# Mutational analysis of an antibody Fv designed against CLIP-associating protein 1-like

The target is CLIP-associating protein 1-like from Neognathae, possibly a single domain of it.

Target sequence: MEPAGMDYFCDQVQQKDVGRRMQVGQELLEYLSDPARSSDLEQDQQRLDKVIDELTGWVNSSNFKVALLGLDVLGAFVDRLSGRFKPYIGTVLLPLIDRMGDAKDQVREQAQNLILKLMDEAAPPM

Starting Fv, with heavy (H:) and light (L:) chains each numbered sequentially: VH: EVQLVESGGGLVQPGGSLRLSCVASGLTFSGYAVSWVRQAPGKGLEWVSAISNDGSNTYYSDSVKGRFTISRDSSMNTLYLQMDSLRVEDTAVYFCARELLEPEGSGSYFDFDFGYWGQGTLVTVSS VL: QSVVTQPPSVSAAPGQKVTISCSGGSFFGAFILISWYQQLPGTAPKLLIYDNDERPSGIPDRFSGSKSGTSATLDITGLQTGDEADYYCGTRDPSKKSGVFGGGTKLTVL

A model of the two together, with the target as the first chain:
């Protein structure tokens, strides 16, 4: 009955079932929004790397609802990690640029918003 | 002909129970999430409960949680709502509604795109 | 007292256009997809729009939907007297694992 942690999420983001991805993505949004809950986020760097890499697969999904959720979850990782997200910008950038050409307006808008958020994180502090 | 037919409504006293049924014909519940939606006289629509496409998850509004139980029987193409500890504010027409599209995948997933509706059954809770 | 807000009523003459709004504030994130329903007097609701802007088969293109930021709209052009009805928006609230309808909008065709 214990709160889900990165062990759980690393395993669950690898699921390809659409319904499972939708549930896991919502759980990740809740987890990332609470720093006390997500205190184990960086205890295993390879696990964090794997989660972020798997989320690019979601963004590349032909199902626009999975792509939207993937974009939202990546945005939540950017918010939670702040400057510590920088090593991942190269990994996520091409999927985001690809989504700028999506047929659905809401996918294009969300991809643009995330790119702008990443540009803010890439800039050095004033 | 596509038809959803609700039944089991009626007059009941506060604290009583009713069991609603919804039978589909010309369309299947199997593989789709299905919901109950209610409408009090002269009021708007209120979502009440949903059950996922494979029956593995159930969802309830806060106003009915703990008192109502949704279930389905795929072999009979039927949706049920067991309503216990009924209150005057539960008085409404109860609609059965199925999602428009079959989801990719299973489990906890339901969309809010009710493409098919029954005509409703009236539940009156009064002393 | 829905967290999803609609104007209580709108009106216009036959042939005109109306716009019905649906607002959920910060609840209406990018992932939130809106559906629209028409309820003619004394009848069950009917789905007009799903996934913000998609029309199910049989819905004429004079009904259209959109969502931007925290607001969604239903546009009805070429108004007919038969369009006089109540209109509801609805969506899933993933944080509460529930569904929610807007309060409804009564359209009067004058």
């Amino acid at each position: 009955m214990e709160p889900a942690g990165m062990d759980y999420f690393c395993d669950q983001v690898q699921q390809k079932d659409v319904g499972r991805r939708m549930q896991v993505g919502q759980e990740l949004l809740e987890y990332l929004s609470d720093p006390a809950r997500s205190s184990d986020l960086e205890q295993d760097q390879q696990r964090l790397d794997k989660v972020i890499d798997e989320l690019t697969g979601w963004v590349n999904s032909s199902n626009f609802k999975v792509a939207l959720l993937g974009l939202d979850v990546l945005g939540a990782f950017v918010d939670r990690l702040s400057g510590r997200f920088k090593p991942y910008i190269g990994t996520v950038l091409l999927p985001l640029i690809d989504r700028m050409g999506d047929a659905k307006d809401q996918v294009r808008e969300q991809a643009q918003n995330l790119i702008l958020k990443l540009m803010d994180e890439a800039a050095p502090p004033m | 002909e596509v038809q959803l037919v609700e039944s089991g409504g009626g007059l009941v006293q506060p604290g009583g129970s009713l069991r609603l049924s919804c039978v589909a014909s010309g369309l299947t519940f199997s593989g789709y999430a299905v919901s109950w939606v209610r409408q009090a006289p002269g009021k708007g629509l209120e979502w009440v409960s949903a059950i996922s496409n494979d029956g593995s998850n159930t969802y309830y509004s806060d106003s009915v949680k703990g008192r109502f139980t949704i279930s389905r029987d795929s072999s009979m193409n039927t949706l049920y709502l067991q309503m216990d500890s009924l209150r005057v504010e539960d008085t409404a027409v109860y609609f059965c509604a199925r999602e428009l599209l079959e989801p990719e995948g299973s489990g906890s997933y339901f969309d809010f795109d009710f493409g098919y509706w029954g005509q409703g059954t009236l539940v009156t809770v009064s002393s | 007292q829905s967290v999803v807000t609609q104007p209580p009523s709108v009106s216009a003459a036959p042939g005109q256009k109306v716009t019905i709004s649906c607002s959920g504030g910060s609840f209406f994130g990018a992932f939130i997809l809106i559906s629209w329903y028409q309820q003619l007097p004394g009848t069950a609701p009917k789905l007009l729009i799903y996934d913000n802007d998609e029309r199910p088969s049989g819905i004429p293109d004079r009904f259209s939907g959109s969502k931007s930021g925290t607001s969604a709209t239903l546009d009805i052009t070429g108004l007919q007297t038969g369009d006089e009805a109540d209109y509801y928006c609805g969506t899933r609230d993933p944080s509460k694992k529930s569904g929610v309808f807007g309060g409804g909008t009564k359209l009067t065709v004058l």

All structures and binding effects described here are predicted by computation, and none is measured experimentally.

## 1. Variant L:F31Y

In CDR-L1, L:F31 rests against target L69 and D72. With L:F31Y, the design is superior by the score, and this variant becomes the working design. The tyrosine keeps both contacts and adds target Q26, L29 and L68, while the backbones of L:Y31 and L:A30 hydrogen-bond to target D72. A ring with a polar tip probably suits this patch of leucines bordered by polar residues.

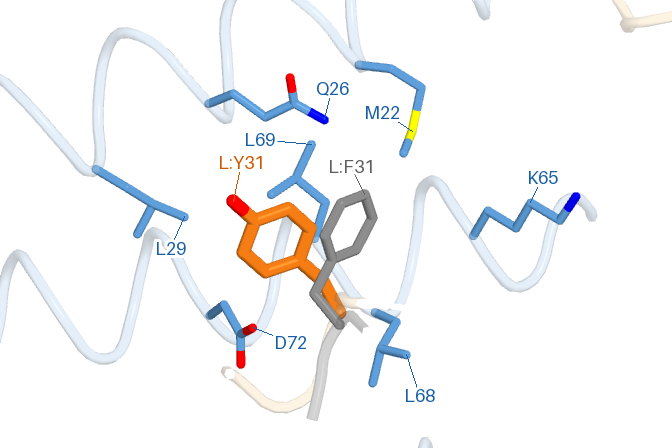
L:F31Y near target L29, L68, L69 and D72, with the old side chain gray, the new one orange and target residues blue. Here and below, any dashes link polar atoms that lie close in one sampled model; a bond that most other predictions lack is treated as absent in the text.

## 2. Variant L:R92Y

L:R92Y replaces a CDR-L3 arginine that only grazes target Q26. The variant is superior by the score and is carried forward. The tyrosine touches the same glutamine just as lightly, so the contacts do not explain the gain.

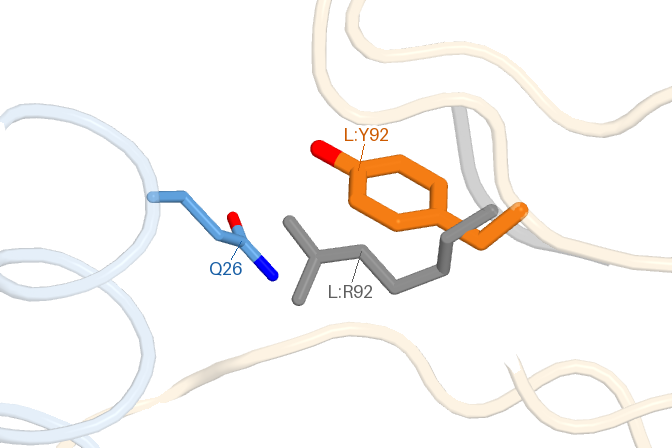
L:R92Y beside target Q26.

## 3. Variant H:E102R

H:E102R reverses the charge of a CDR-H3 residue with no lasting target contact. By the score the result is inferior, and the glutamate stays. The arginine finds no steady partner either, so any effect is presumably indirect, through loop shape or overall charge.

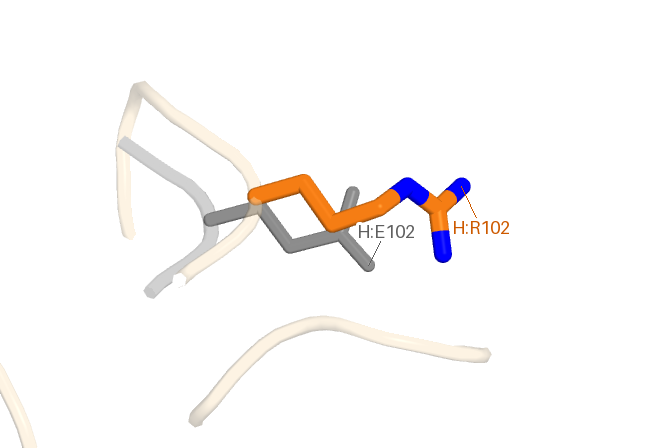
H:E102R, with no target residue close enough to draw.

## 4. Variant H:G105N + L:Y31W

H:G105 in CDR-H3 brushes target D17, while L:Y31 lies against target L29, L68, L69 and D72. Together, H:G105N + L:Y31W prove inferior by the score, and neither is kept. The asparagine packs against target V18, but H:E104 loses that contact and H:S106 loses its hydrogen bonds to target D17. The tryptophan trades target L29 for M22 and gives up the backbone bond to D72. Either disturbance could be responsible.

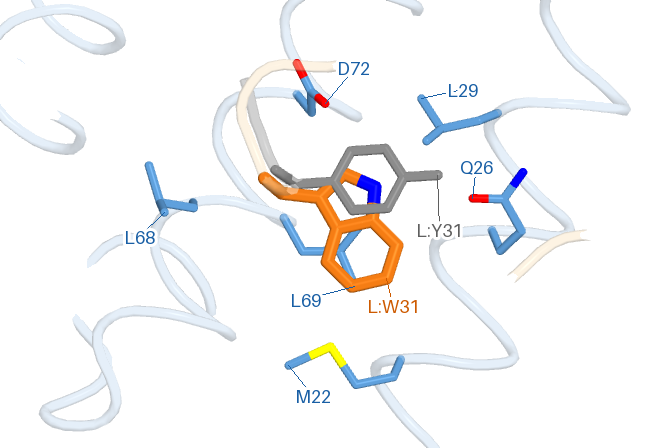
L:Y31W among target M22, L29, L68, L69 and D72.

## 5. Variant L:Y31P

L:Y31P replaces the tyrosine that covers the target's leucine patch and bonds through its backbone to target D72. This variant is far inferior by the score and is dropped. No reliable binding pose emerges. Proline lacks both an aromatic ring and a backbone amide hydrogen, and it restricts loop geometry, any of which could unseat CDR-L1.

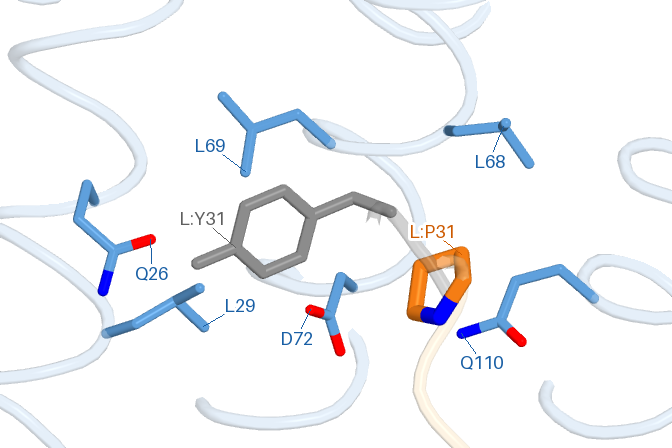
L:Y31P with target L29, L68, L69 and D72.

## 6. Variant H:G105N

H:G105N is now made alone, at the glycine that skims target D17. The outcome is far inferior by the score, so the working design stands. The model cannot place the binder with confidence. Both variants carrying this asparagine lose ground, suggesting that the loop needs glycine's small size or flexibility, although it is unclear why the double mutant suffers less.

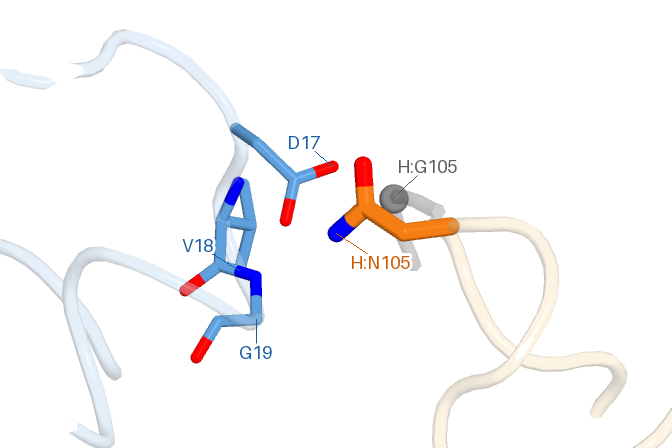
H:G105N near target D17, V18 and G19.

## 7. Variant L:G29L

L:G29L adds a side chain to a CDR-L1 glycine that makes only glancing contact with target D72. By the score, this variant is far superior, and it becomes the working design. The new leucine packs against target L29, which L:Y31 also touches. The gain plausibly comes from burying more nonpolar surface at the edge of the leucine patch.

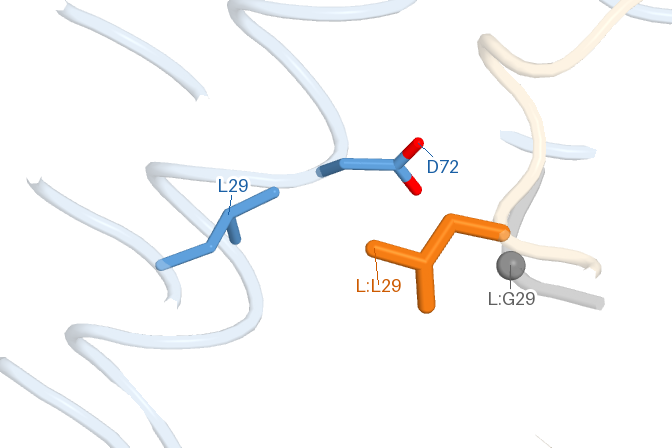
L:G29L beside target L29 and D72.

## 8. Variant L:S95T

L:S95T adds a methyl group to a CDR-L3 serine that just reaches target E30. The variant is about level by the score, and serine is retained. The threonine has no persistent target contact, which suggests that the original touch contributes little.

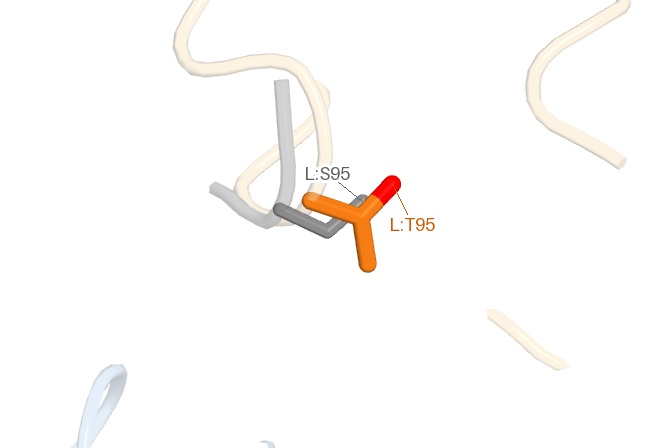
L:S95T, with the old binder superimposed on the new pose and no target residue near enough to draw.

## 9. Variant H:S108Y + L:N52T

H:S108 in CDR-H3 sits against target G19 and hydrogen-bonds to the target backbone at G19 and R20, while L:N52 in CDR-L2 scarcely meets target Q106. The combination H:S108Y + L:N52T is superior by the score, and both mutations enter the working design.

The tyrosine now lies against target Q23, and the threonine against Q106. Nearby, the L:D51 backbone gains a hydrogen bond to target K104, and L:D53 gains one to Q106. A closer fit of CDR-L2 may contribute, but neither mutation can be credited alone.

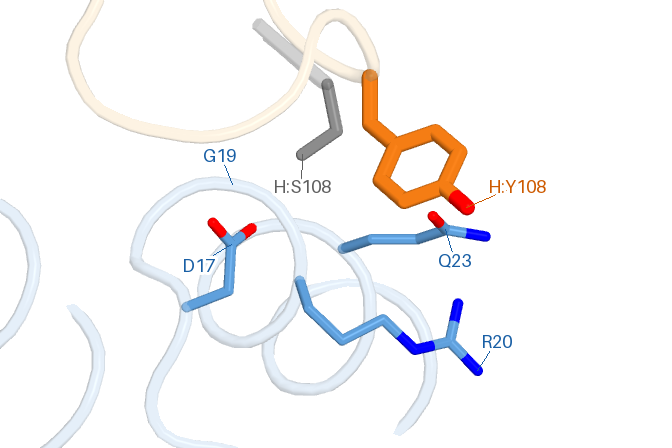
H:S108Y with target D17, G19, R20 and Q23.

## 10. Variant L:L33I

L:L33I alters the branching of a CDR-L1 leucine that contacts target F64 and K65. It is inferior by the score, so leucine remains. Isoleucine keeps both partners, but the hydrogen bonds to target Q106 rearrange: L:D53 loses its bond, while L:T52 and the backbones of L:A30 and L:I32 gain bonds. Branching near the backbone may shift the loop unfavorably, though the contacts offer no clear explanation.

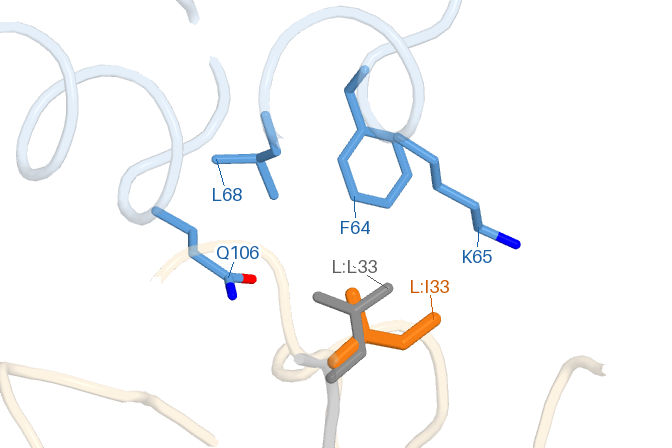
L:L33I near target F64, K65, L68 and Q106.

## 11. Variant H:Y108I + L:A30L

H:Y108 leans on target Q23, while L:A30 touches target Q110 and bonds through its backbone to D72. With H:Y108I + L:A30L, the design is far inferior by the score, and both are discarded.

The isoleucine contacts target G19, R20 and Q23. The leucine keeps target Q110, but its backbone bond moves from D72 to Q106. Around target Q106, L:I32 and L:T52 gain hydrogen bonds, while L:D53 loses its bond and L:T52 its packing. The bulkier leucine may displace CDR-L1, although the isoleucine could also be responsible.

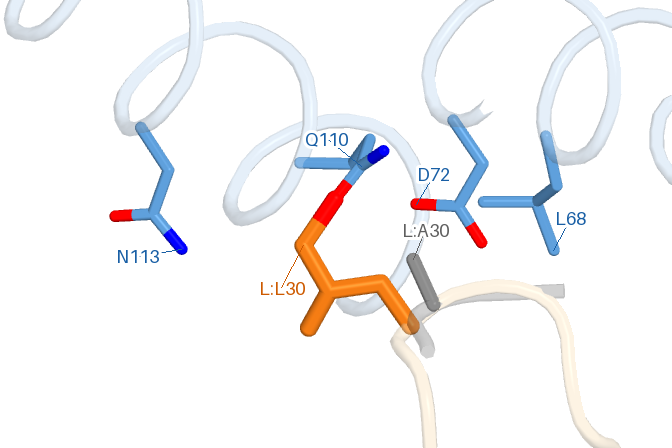
L:A30L among target L68, D72, Q110 and N113.

## 12. Variant L:E54D

L:E54D shortens a CDR-L2 side chain that forms a salt bridge with target K104. By the score the variant is essentially unchanged, and it is not adopted. Aspartate preserves the bridge, probably because the flexible lysine can meet either acid.

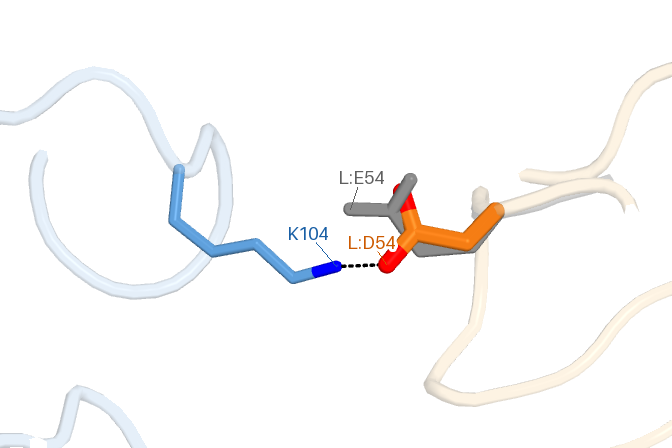
L:E54D beside target K104.

## 13. Variant L:D51E

L:D51E lengthens a CDR-L2 residue that touches target F64, forms a salt bridge with K65 and bonds through its backbone to K104. The result is comparable by the score, and aspartate stays. Glutamate keeps all three interactions and adds packing against target K65, while L:D53 loses its bond to Q106. Charge appears to matter more here than length.

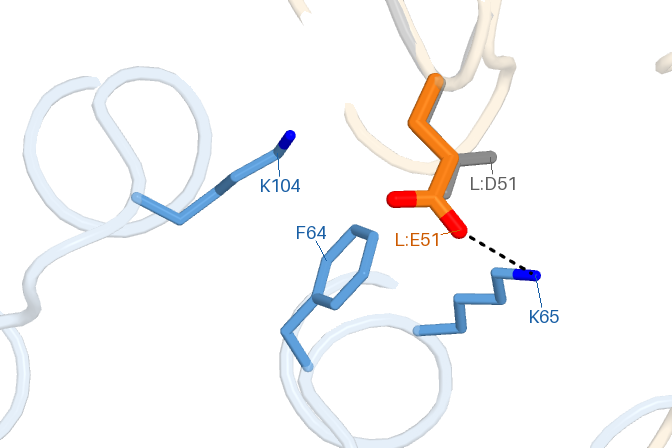
L:D51E with target F64, K65 and K104.

## 14. Variant H:Y108V

H:Y108V removes the ring that rests on target Q23. The variant is roughly equivalent by the score, leaving the working design unaltered. Valine only brushes target G19, so the ring's contact seems dispensable. This hints, without proving it, that L:N52T and L:A30L matter more than their partners in the paired variants.

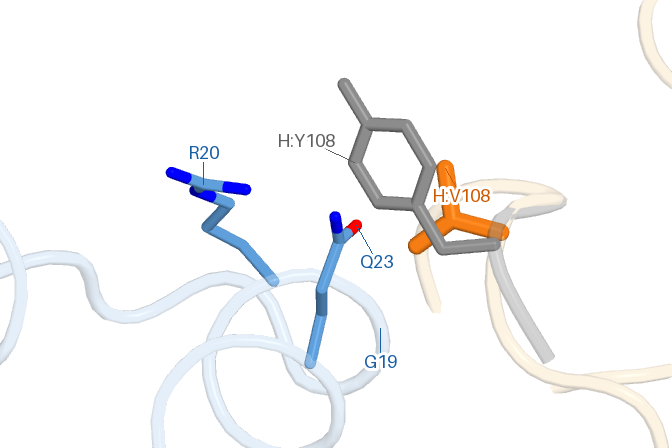
H:Y108V near target G19, R20 and Q23.

## The final design and the target's preferences

The best design carries L:F31Y + L:R92Y + L:G29L + H:S108Y + L:N52T. It is far superior to the start by the score, and its interface is predicted with confidence.

Final sequence: VH: EVQLVESGGGLVQPGGSLRLSCVASGLTFSGYAVSWVRQAPGKGLEWVSAISNDGSNTYYSDSVKGRFTISRDSSMNTLYLQMDSLRVEDTAVYFCARELLEPEGSGYYFDFDFGYWGQGTLVTVSS VL: QSVVTQPPSVSAAPGQKVTISCSGGSFFLAYILISWYQQLPGTAPKLLIYDTDERPSGIPDRFSGSKSGTSATLDITGLQTGDEADYYCGTYDPSKKSGVFGGGTKLTVL

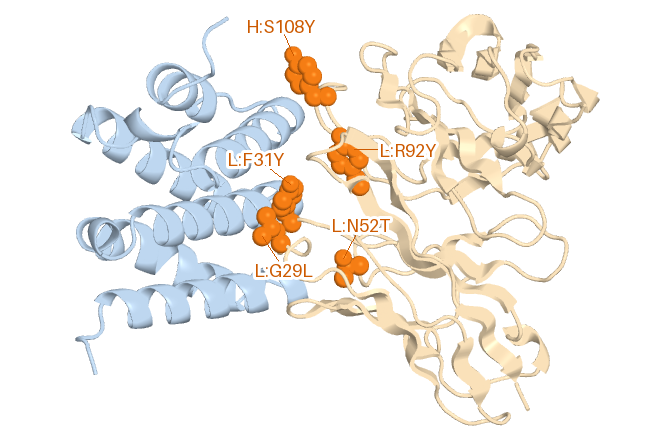
The final complex, with the target pale blue, the binder pale orange and side chains that differ from the start as orange spheres.

The predictions favor nonpolar coverage of the target's helical leucines, L29, L68 and L69, by leucine at L:29 and tyrosine at L:31, with CDR-L1 backbone bonds to target D72. Leucine is preferred to isoleucine at L:33, against target F64 and K65. Tyrosine is favored over arginine at L:92, for unclear reasons.

The target's lysines are met by acids: K65 by H:D111 and L:D51, and K104 by L:D53 and L:E54. Either acid serves at L:51 or L:54, and L:T52 packs on target Q106 alongside them. In CDR-H3, H:E104, H:S106 and H:Y109 contact target V18, D17 and M22, respectively, while H:108 accepts tyrosine or valine.

The predictions argue against proline at L:31, asparagine in place of H:G105 and arginine at H:102. Tryptophan at L:31 and leucine at L:30 also warrant caution, although each appears only alongside another mutation.